User: How does this antibody Fv sit on its target, a bacterial type II toxin-antitoxin system toxin of the RelE/ParE family?

Target: MRTHKLKILTSAQRELEEIALVHLGLVGPDSARNITDKSLESLERLKTFPLSGSIPRDRVIREAGYRYVISGKYIGVYRLIGNTVFVYHIVHGATDYPRLLKDLENTPE

Starting design: VH: EVQLVQSGAEVKKPGSSVKVSCKASGGTSSIPAISWVRQAPGQGLEWMGGIDTIRGTTNYAQKFQGRVTITADESTSTAYMELSSLRSEDTAVYYCARPLAYEPYSLYSWGQGTLVTVSS VL: NFMLTQPHSVSESPGKTVTISCTRSSGSISSSYVYWYQQRPGSAPTTVIWRASILASGVPDRFSGSIDSSSNSASLTISGLKTEDEADYYCQSHDKSLNTVVFGGGTKLTVL

Predicted structure:
């Protein structure tokens, strides 16, 4: 089974930190650790199964190759380029992530 | 992105103490955990200890137990490491590091380092 | 507690592939995540690999991390070596029983 590389871009890293801090403030440290671990575990599976994520409804984003994985109320938005899975966003499922992606002029590394 | 900015270089005499600061800025300003790592000239990285501000705990490497004190001030987003009874062997660059999210004992973002020179 | 053992130095030519090992002396390498750091001369360490195999921000995709449970080791692999990869590399893991951090001794990578 081919193993892909996983890179979490700076935007997604910042979003994960913000999510963890929200859980820390509203629930507590165990919730913050758990949401961090669950979110990362769902993304780590993409190294083996990079096409297992759901396909977006937005046509432009779908045609650009984006997919997403679900972890509780949150989603990780990613794209496979070459042998590397790039995670662009980790956001609440209700977020207008197609708009966030369309605002990008360049793909960070 | 969180940046960790440390206090400036210090020259100390044997037997004295040093207190190095590490201020978090940018990104999220909270400091959930901080580790302190030192590196003597030409040597490898050596973990000294860390603080988990959320659970209110500190842990120290056995080698430094009794000489090191790590504290944090959440109101200023600043952590401190104080090393007492300094010896010439304590000459080193001292780094702070923090996790990306709440993952105590992971060291993702690093400060620029603080050179502490202990000489008579 | 446990130790992490790395080769003292490795060298390889530009364009080639190098692997740096990190072997845990007792307990399972898989019981805690392994992190990898790059340190260029005169600079602070920077994170290269997070949680055994996730690339840190800004790290080229020619870097990779892996775990081998049978040899109780972690590995950092750098393909397509460039002269800018010349640095010291450290592995690190958490000792959960003591709640302490353990570093490997470091590996000097020379790109000739």
């Amino acid at each position: 089974m081919r193993t892909h590389k996983l890179k979490i871009l700076t935007s997604a890293q910042r979003e994960l930190e913000e999510i963890a801090l929200v859980h820390l403030g509203l629930v507590g440290p165990d919730s913050a650790r758990n949401i961090t671990d669950k979110s990362l575990e769902s993304l780590e599976r993409l190294k083996t199964f990079p096409l297992s994520g759901s396909i977006p409804r937005d046509r432009v984003i779908r045609e650009a190759g984006y997919r997403y994985v679900i972890s509780g109320k949150y989603i990780g938005v990613y794209r496979l380029i070459g042998n590397t899975v790039f995670v662009y966003h980790i956001v609440h499922g209700a977020t207008d992530y197609p708009r966030l992606l369309k605002d990008l002029e360049n793909t960070p590394e | 992105e969180v940046q960790l900015v440390q206090s400036g270089a210090e020259v100390k005499k044997p037997g004295s103490s040093v207190k190095v600061s590490c201020k978090a800025s940018g990104g999220t300003s909270s400091i959930p955990a901080i580790s302190w790592v030192r590196q003597a000239p030409g040597q490898g990285l050596e973990w000294m200890g860390g603080i988990d501000t959320i659970r209110g705990t500190t842990n120290y490497a056995q080698k430094f137990q009794g000489r090191v004190t790590i504290t944090a001030d959440e109101s200023t987003s600043t952590a401190y490491m104080e090393l007492s009874s300094l010896r010439s062997e304590d000459t080193a660059v001292y780094y702070c590091a923090r996790p990306l999210a709440y993952e105590p004992y992971s060291l993702y973002s690093w400060g620029q380092g603080t050179l502490v020179t202990v000489s008579s | 507690n446990f130790m992490l053992t790395q080769p003292h130095s490795v060298s390889e030519s530009p364009g080639k592939t190098v692997t740096i090992s990190c072997t845990r002396s007792s307990g399972s390498i898989s019981s805690s995540y392994v992190y990898w750091y790059q340190q260029r001369p005169g600079s602070a360490p920077t994170t290269v690999i997070w949680r055994a195999s996730i690339l840190a921000s800004g790290v080229p995709d020619r870097f990779s991390g892996s775990i081998d449970s049978s040899s109780n080791s972690a590995s950092l692999t750098i393909s397509g070596l460039k002269t800018e990869d010349e640095a010291d590399y450290y592995c690190q893991s958490h000792d959960k029983s003591l709640n302490t951090v353990v570093f490997g001794g470091g590996t000097k990578l020379t790109v000739l």

Expert: Every structure here, like every gain, loss or tie in binding, is computed rather than measured. Numbering is sequential along each chain. Binder residues carry HC (heavy chain) or LC (light chain), and unlabelled residues are the target's.

The HC loops lie across the target's helices, with salt bridges from HC R98 to E17 and HC R55 to D30. LC CDR2 reaches from helical D37 and E44 to a strand, where it pairs with the backbone of L6.

User: The first step is LC A to G at position 52, where alanine has no stable target contact. Does this enhance binding?

Expert: No, predicted binding is essentially unaltered. Glycine makes no lasting contact either, and the starting design remains the current lead.

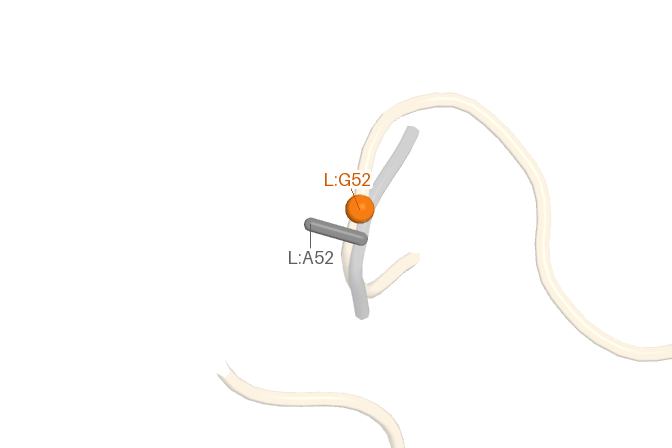
LC A to G at position 52, old side chain gray and new orange, with no target residue (blue in other close-ups) near enough to draw. In every panel, a dashed line is a polar contact in that particular model; the text goes by what most predictions agree on, which may be fewer bonds.

User: HC I54 rests against L24 and P29. HC I to L at position 54: keep or toss?

Expert: Either, as modelled binding is unaffected, so the lead stays. Leucine touches only L24, while HC T28 gains a hydrogen bond to E17 and HC S30 meets L21, perhaps evening things out.

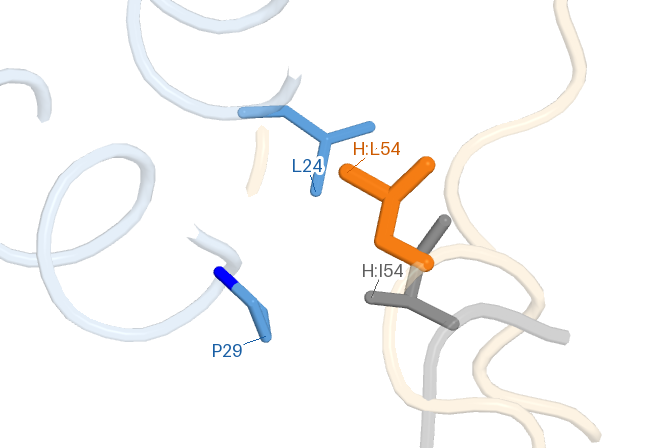
HC I to L at position 54, with target L24 and P29.

User: HC Y102 lies against P29, A32 and R33. Is the binder worse than the current lead after HC Y to W at position 102?

Expert: No, it is predicted to bind about the same, and tyrosine stays. Tryptophan lies instead against L16, E17, A20, T36 and L40. Its HC neighbours give up T36, so contacts seem to be traded for little net benefit.

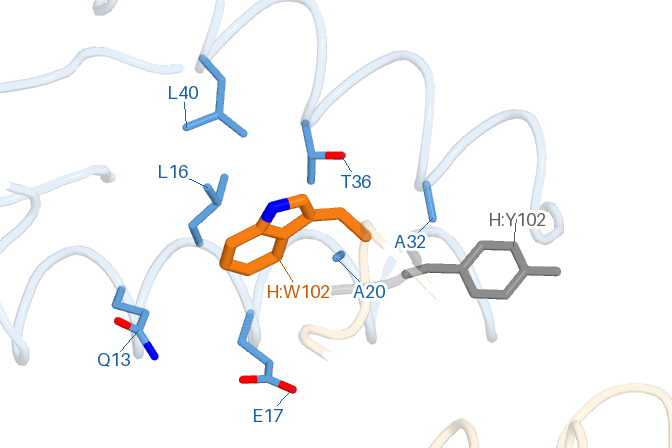
HC Y to W at position 102, with target residues including L16, A20, T36 and L40.

User: HC A101 touches T36. Would you expect HC A to K at position 101 to loosen the hold?

Expert: Yes, the predicted hold loosens, so the swap is dropped. Lysine forms a salt bridge with E17, but the HC R55 bridge to D30 goes, along with contacts from HC T28 to L21 and HC I54 to P29. Accommodating a long, charged side chain may unsettle the other loops.

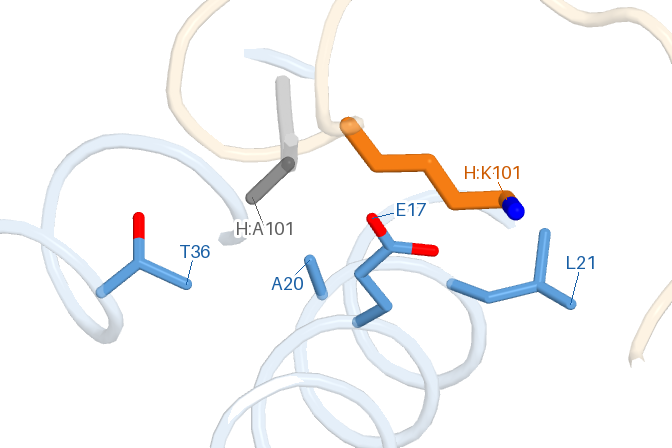
HC A to K at position 101, with target E17, A20, L21 and T36.

User: HC L100 leans on Q13. Is binding enhanced by HC L to K at position 100?

Expert: No, predicted binding is greatly diminished, and leucine stays. No reliable bound arrangement emerges, so contacts cannot explain the drop. A charge may be hard to bury here.

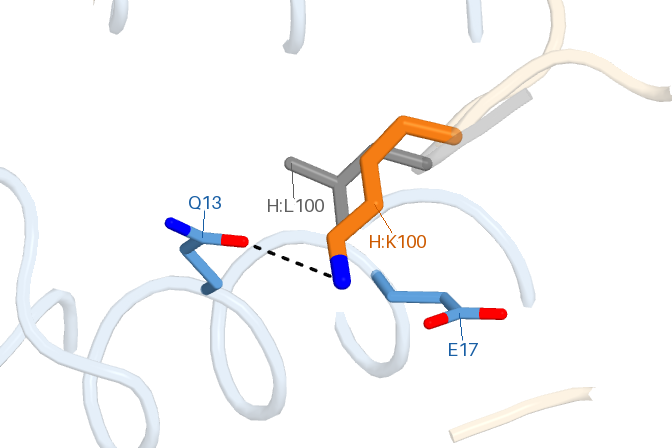
HC L to K at position 100, with target Q13 and E17.

User: LC R51 forms salt bridges with D37 and E44 and touches L40. LC R to W at position 51: keep or toss?

Expert: Toss; computed binding worsens. Tryptophan covers D37, L40, E41 and E44, and LC S53 gains a hydrogen bond to E44, but both bridges vanish. A neutral ring probably suits this acidic patch less than arginine does.

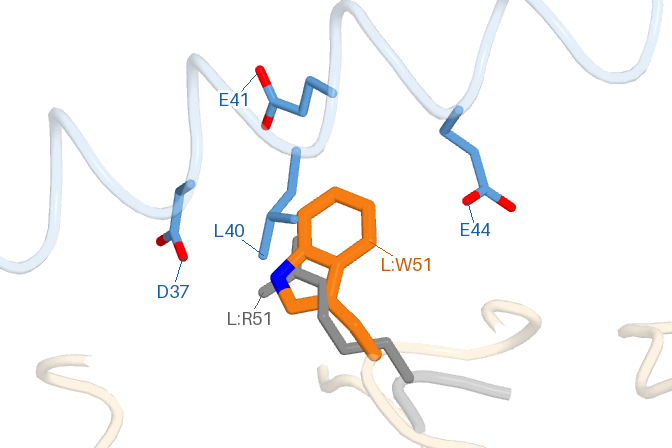
LC R to W at position 51, with target D37, L40, E41 and E44.

User: Back to HC A101, which touches T36. Is the binder worse after HC A to I at position 101?

Expert: No, it is predicted to bind better, and this becomes the current lead. Isoleucine keeps T36 and adds L16 and A20, though HC Y102 leaves A32 and HC E103 leaves T36. It likely fills a nonpolar space that alanine is too small for and lysine too polar for.

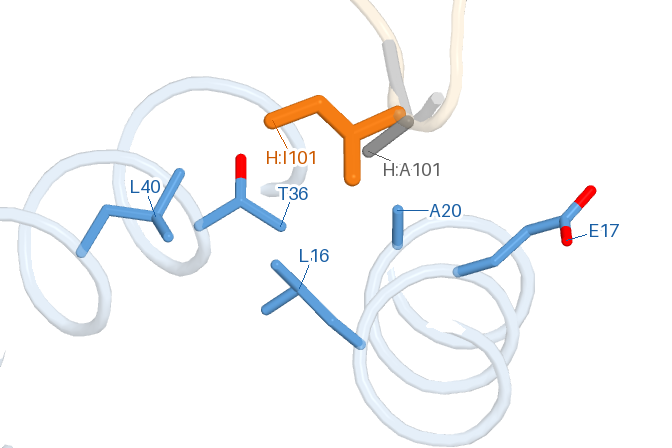
HC A to I at position 101, with target residues including L16, A20 and T36.

User: LC S53 hydrogen-bonds to K47. Would LC S to Y at position 53 loosen the hold?

Expert: No, the modelled hold is about unchanged, and serine stays. Tyrosine lies against K47, apparently replacing the hydrogen bond with packing of similar worth.

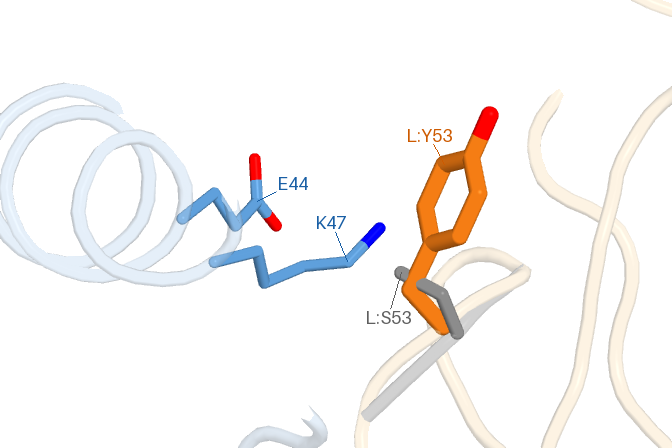
LC S to Y at position 53, with target E44 and K47.

User: In the current lead, LC R51 bridges to D37 and touches L40. Does LC R to K at position 51 enhance binding?

Expert: No, predicted binding is diminished, so arginine stays. Lysine keeps both contacts, while LC W50 loses I8. Positive charge alone seems insufficient, and arginine's reach and broad hydrogen-bonding tip may matter.

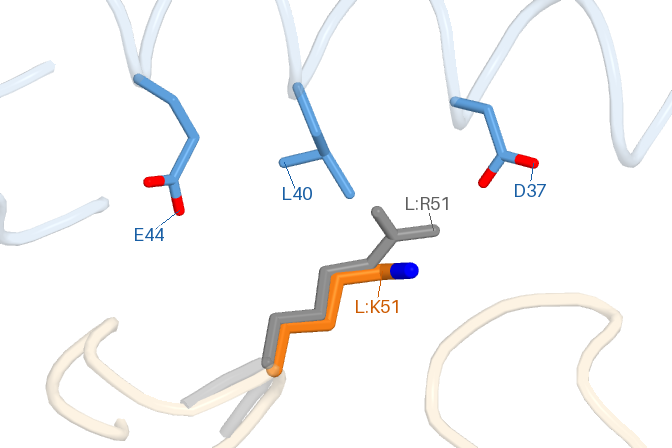
LC R to K at position 51, with target D37, L40 and E44.

User: LC R to S at position 51 replaces that same partner of D37 and L40. Keep or toss?

Expert: Toss; computed binding worsens sharply. The binder cannot be placed with confidence, but serine is presumably unable to supply either arginine's charge or its reach.

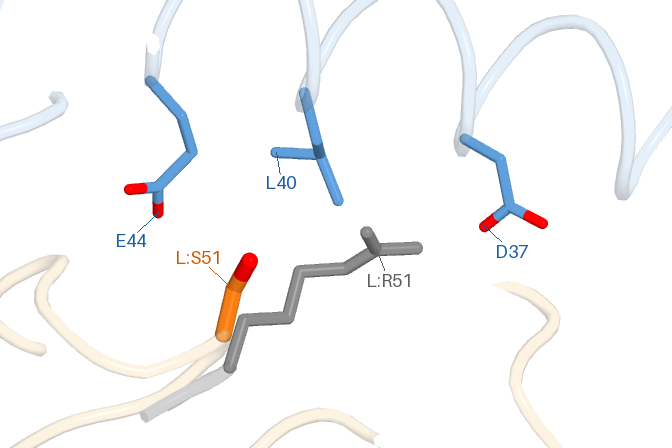
LC R to S at position 51, with target D37, L40 and E44.

User: HC E103 touches R33 and sits near the like-charged D37. Is the binder worse after HC E to D at position 103?

Expert: No, it is expected to bind about the same, and the lead is unchanged. Aspartate has no lasting contact, HC I54 leaves P29, and HC R55 loses its bridge to D30. Less repulsion from D37 might offset those losses.

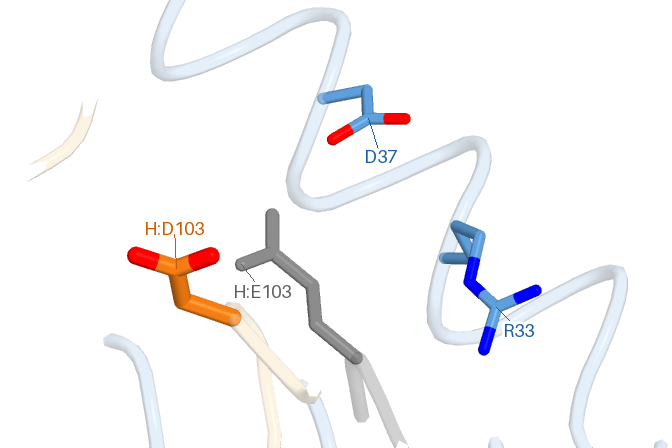
HC E to D at position 103, with target R33 and D37.

User: Now that the lead carries HC I101, would LC R to W at position 51, beside D37 and L40, loosen the hold?

Expert: Yes, the predicted hold loosens greatly, and arginine stays. There is no trustworthy structure to show why tryptophan costs more this time, but the result fits a preference for arginine.

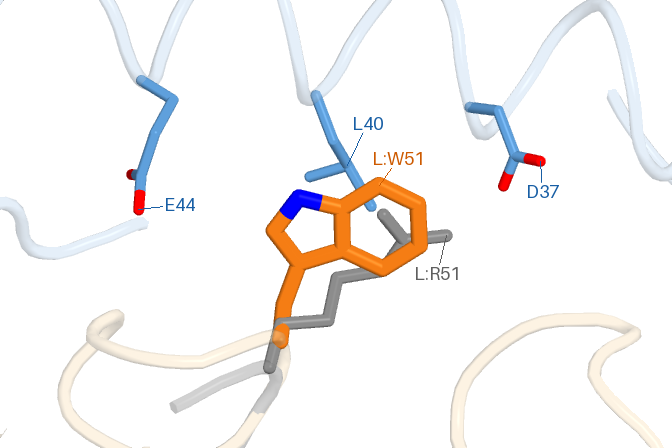
LC R to W at position 51, with target D37, L40 and E44.

User: HC S30 only grazes L21. Is binding enhanced by HC S to K at position 30?

Expert: No, modelled binding is essentially unaltered, so serine stays. Lysine finds no steady partner, which suggests a peripheral position.

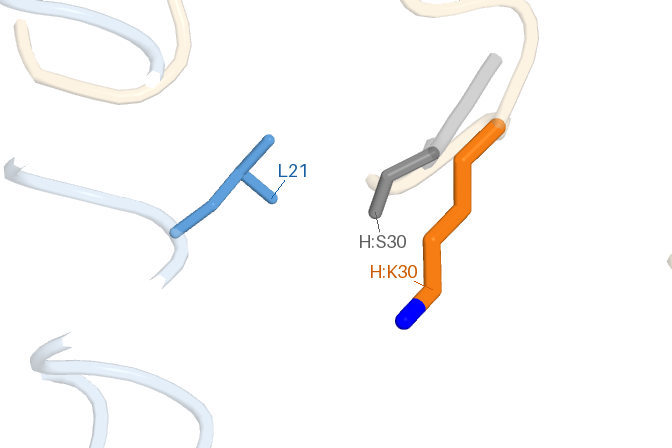
HC S to K at position 30, with target L21.

User: LC L55 pairs backbone to backbone with L6 and rests on K7. LC L to W at position 55: keep or toss?

Expert: Toss; predicted binding worsens. Tryptophan touches K5 and L6, but the backbone hydrogen bond disappears and LC W50 loses I8. The bulky ring probably disturbs the pairing with the strand.

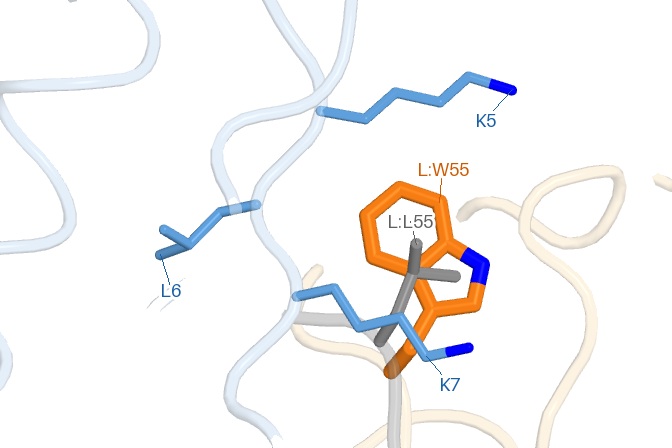
LC L to W at position 55, with target K5, L6 and K7.

User: HC Y105 has no stable target contact. Is the binder worse after HC Y to E at position 105?

Expert: No, it is predicted to bind better, and the swap joins HC I101 in the current lead. Glutamate forms a salt bridge with R33, the likely source of the gain. HC Y102 also meets A20, and LC L55 adds K5 and a backbone bond to I8, while HC T28 loses L21 and HC Y108 its bond to Q13.

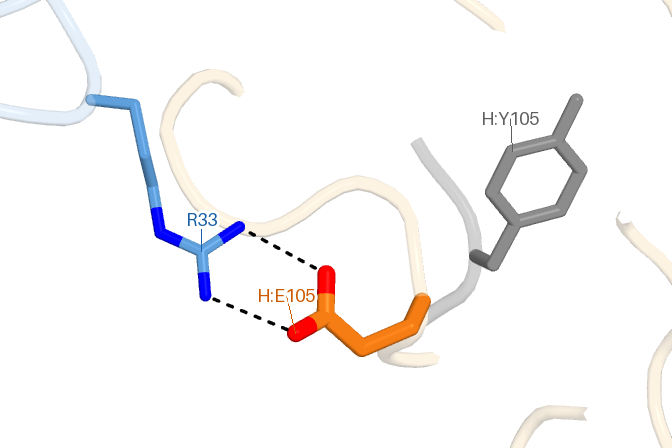
HC Y to E at position 105, with target R33.

User: LC A56 just brushes K7 and I8. Would you expect LC A to M at position 56 to loosen the hold?

Expert: No, the computed hold tightens, making this the current lead. Methionine reaches Q13, and its length plausibly adds packing that alanine cannot. Elsewhere HC P32 meets L24, HC I101 shifts from E17 onto L16 and A20, and HC Y102 leaves L16.

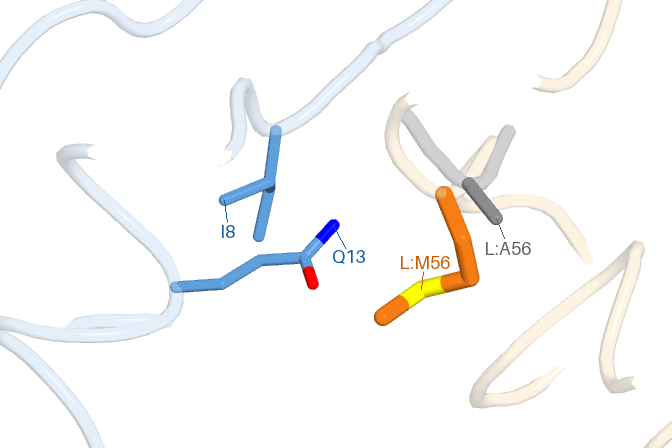
LC A to M at position 56, with target I8 and Q13.

User: Which design comes out best overall?

Expert: The one combining HC A to I at position 101, HC Y to E at position 105 and LC A to M at position 56. It is predicted to bind far better than the start, with a confidently modelled interface.

Its sequence: VH: EVQLVQSGAEVKKPGSSVKVSCKASGGTSSIPAISWVRQAPGQGLEWMGGIDTIRGTTNYAQKFQGRVTITADESTSTAYMELSSLRSEDTAVYYCARPLIYEPESLYSWGQGTLVTVSS VL: NFMLTQPHSVSESPGKTVTISCTRSSGSISSSYVYWYQQRPGSAPTTVIWRASILMSGVPDRFSGSIDSSSNSASLTISGLKTEDEADYYCQSHDKSLNTVVFGGGTKLTVL

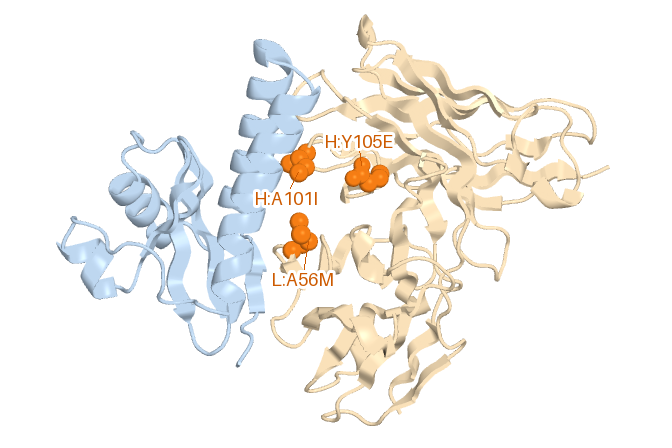
The whole final complex, target pale blue and binder pale orange, with side chains that differ from the start as orange spheres.

User: What does this target want from a binder?

Expert: Along the helices, the predictions favor a branched nonpolar side chain at HC 101 against L16, A20 and T36, leucine at HC 100, and methionine at LC 56 reaching Q13. They also favor matched charges, with glutamate at HC 105 facing R33 and arginine specifically at LC 51 facing D37. The HC R55 and HC R98 salt bridges are present in the best design too, though no swap tests them. At the strand, they favor leucine at LC 55, its backbone paired with L6 and I8.

They disfavor lysine at HC 100 or 101, tryptophan at LC 55, and lysine, serine or tryptophan at LC 51. The swaps tried at HC 30, 54, 102 and 103 and at LC 52 and 53 make little predicted difference.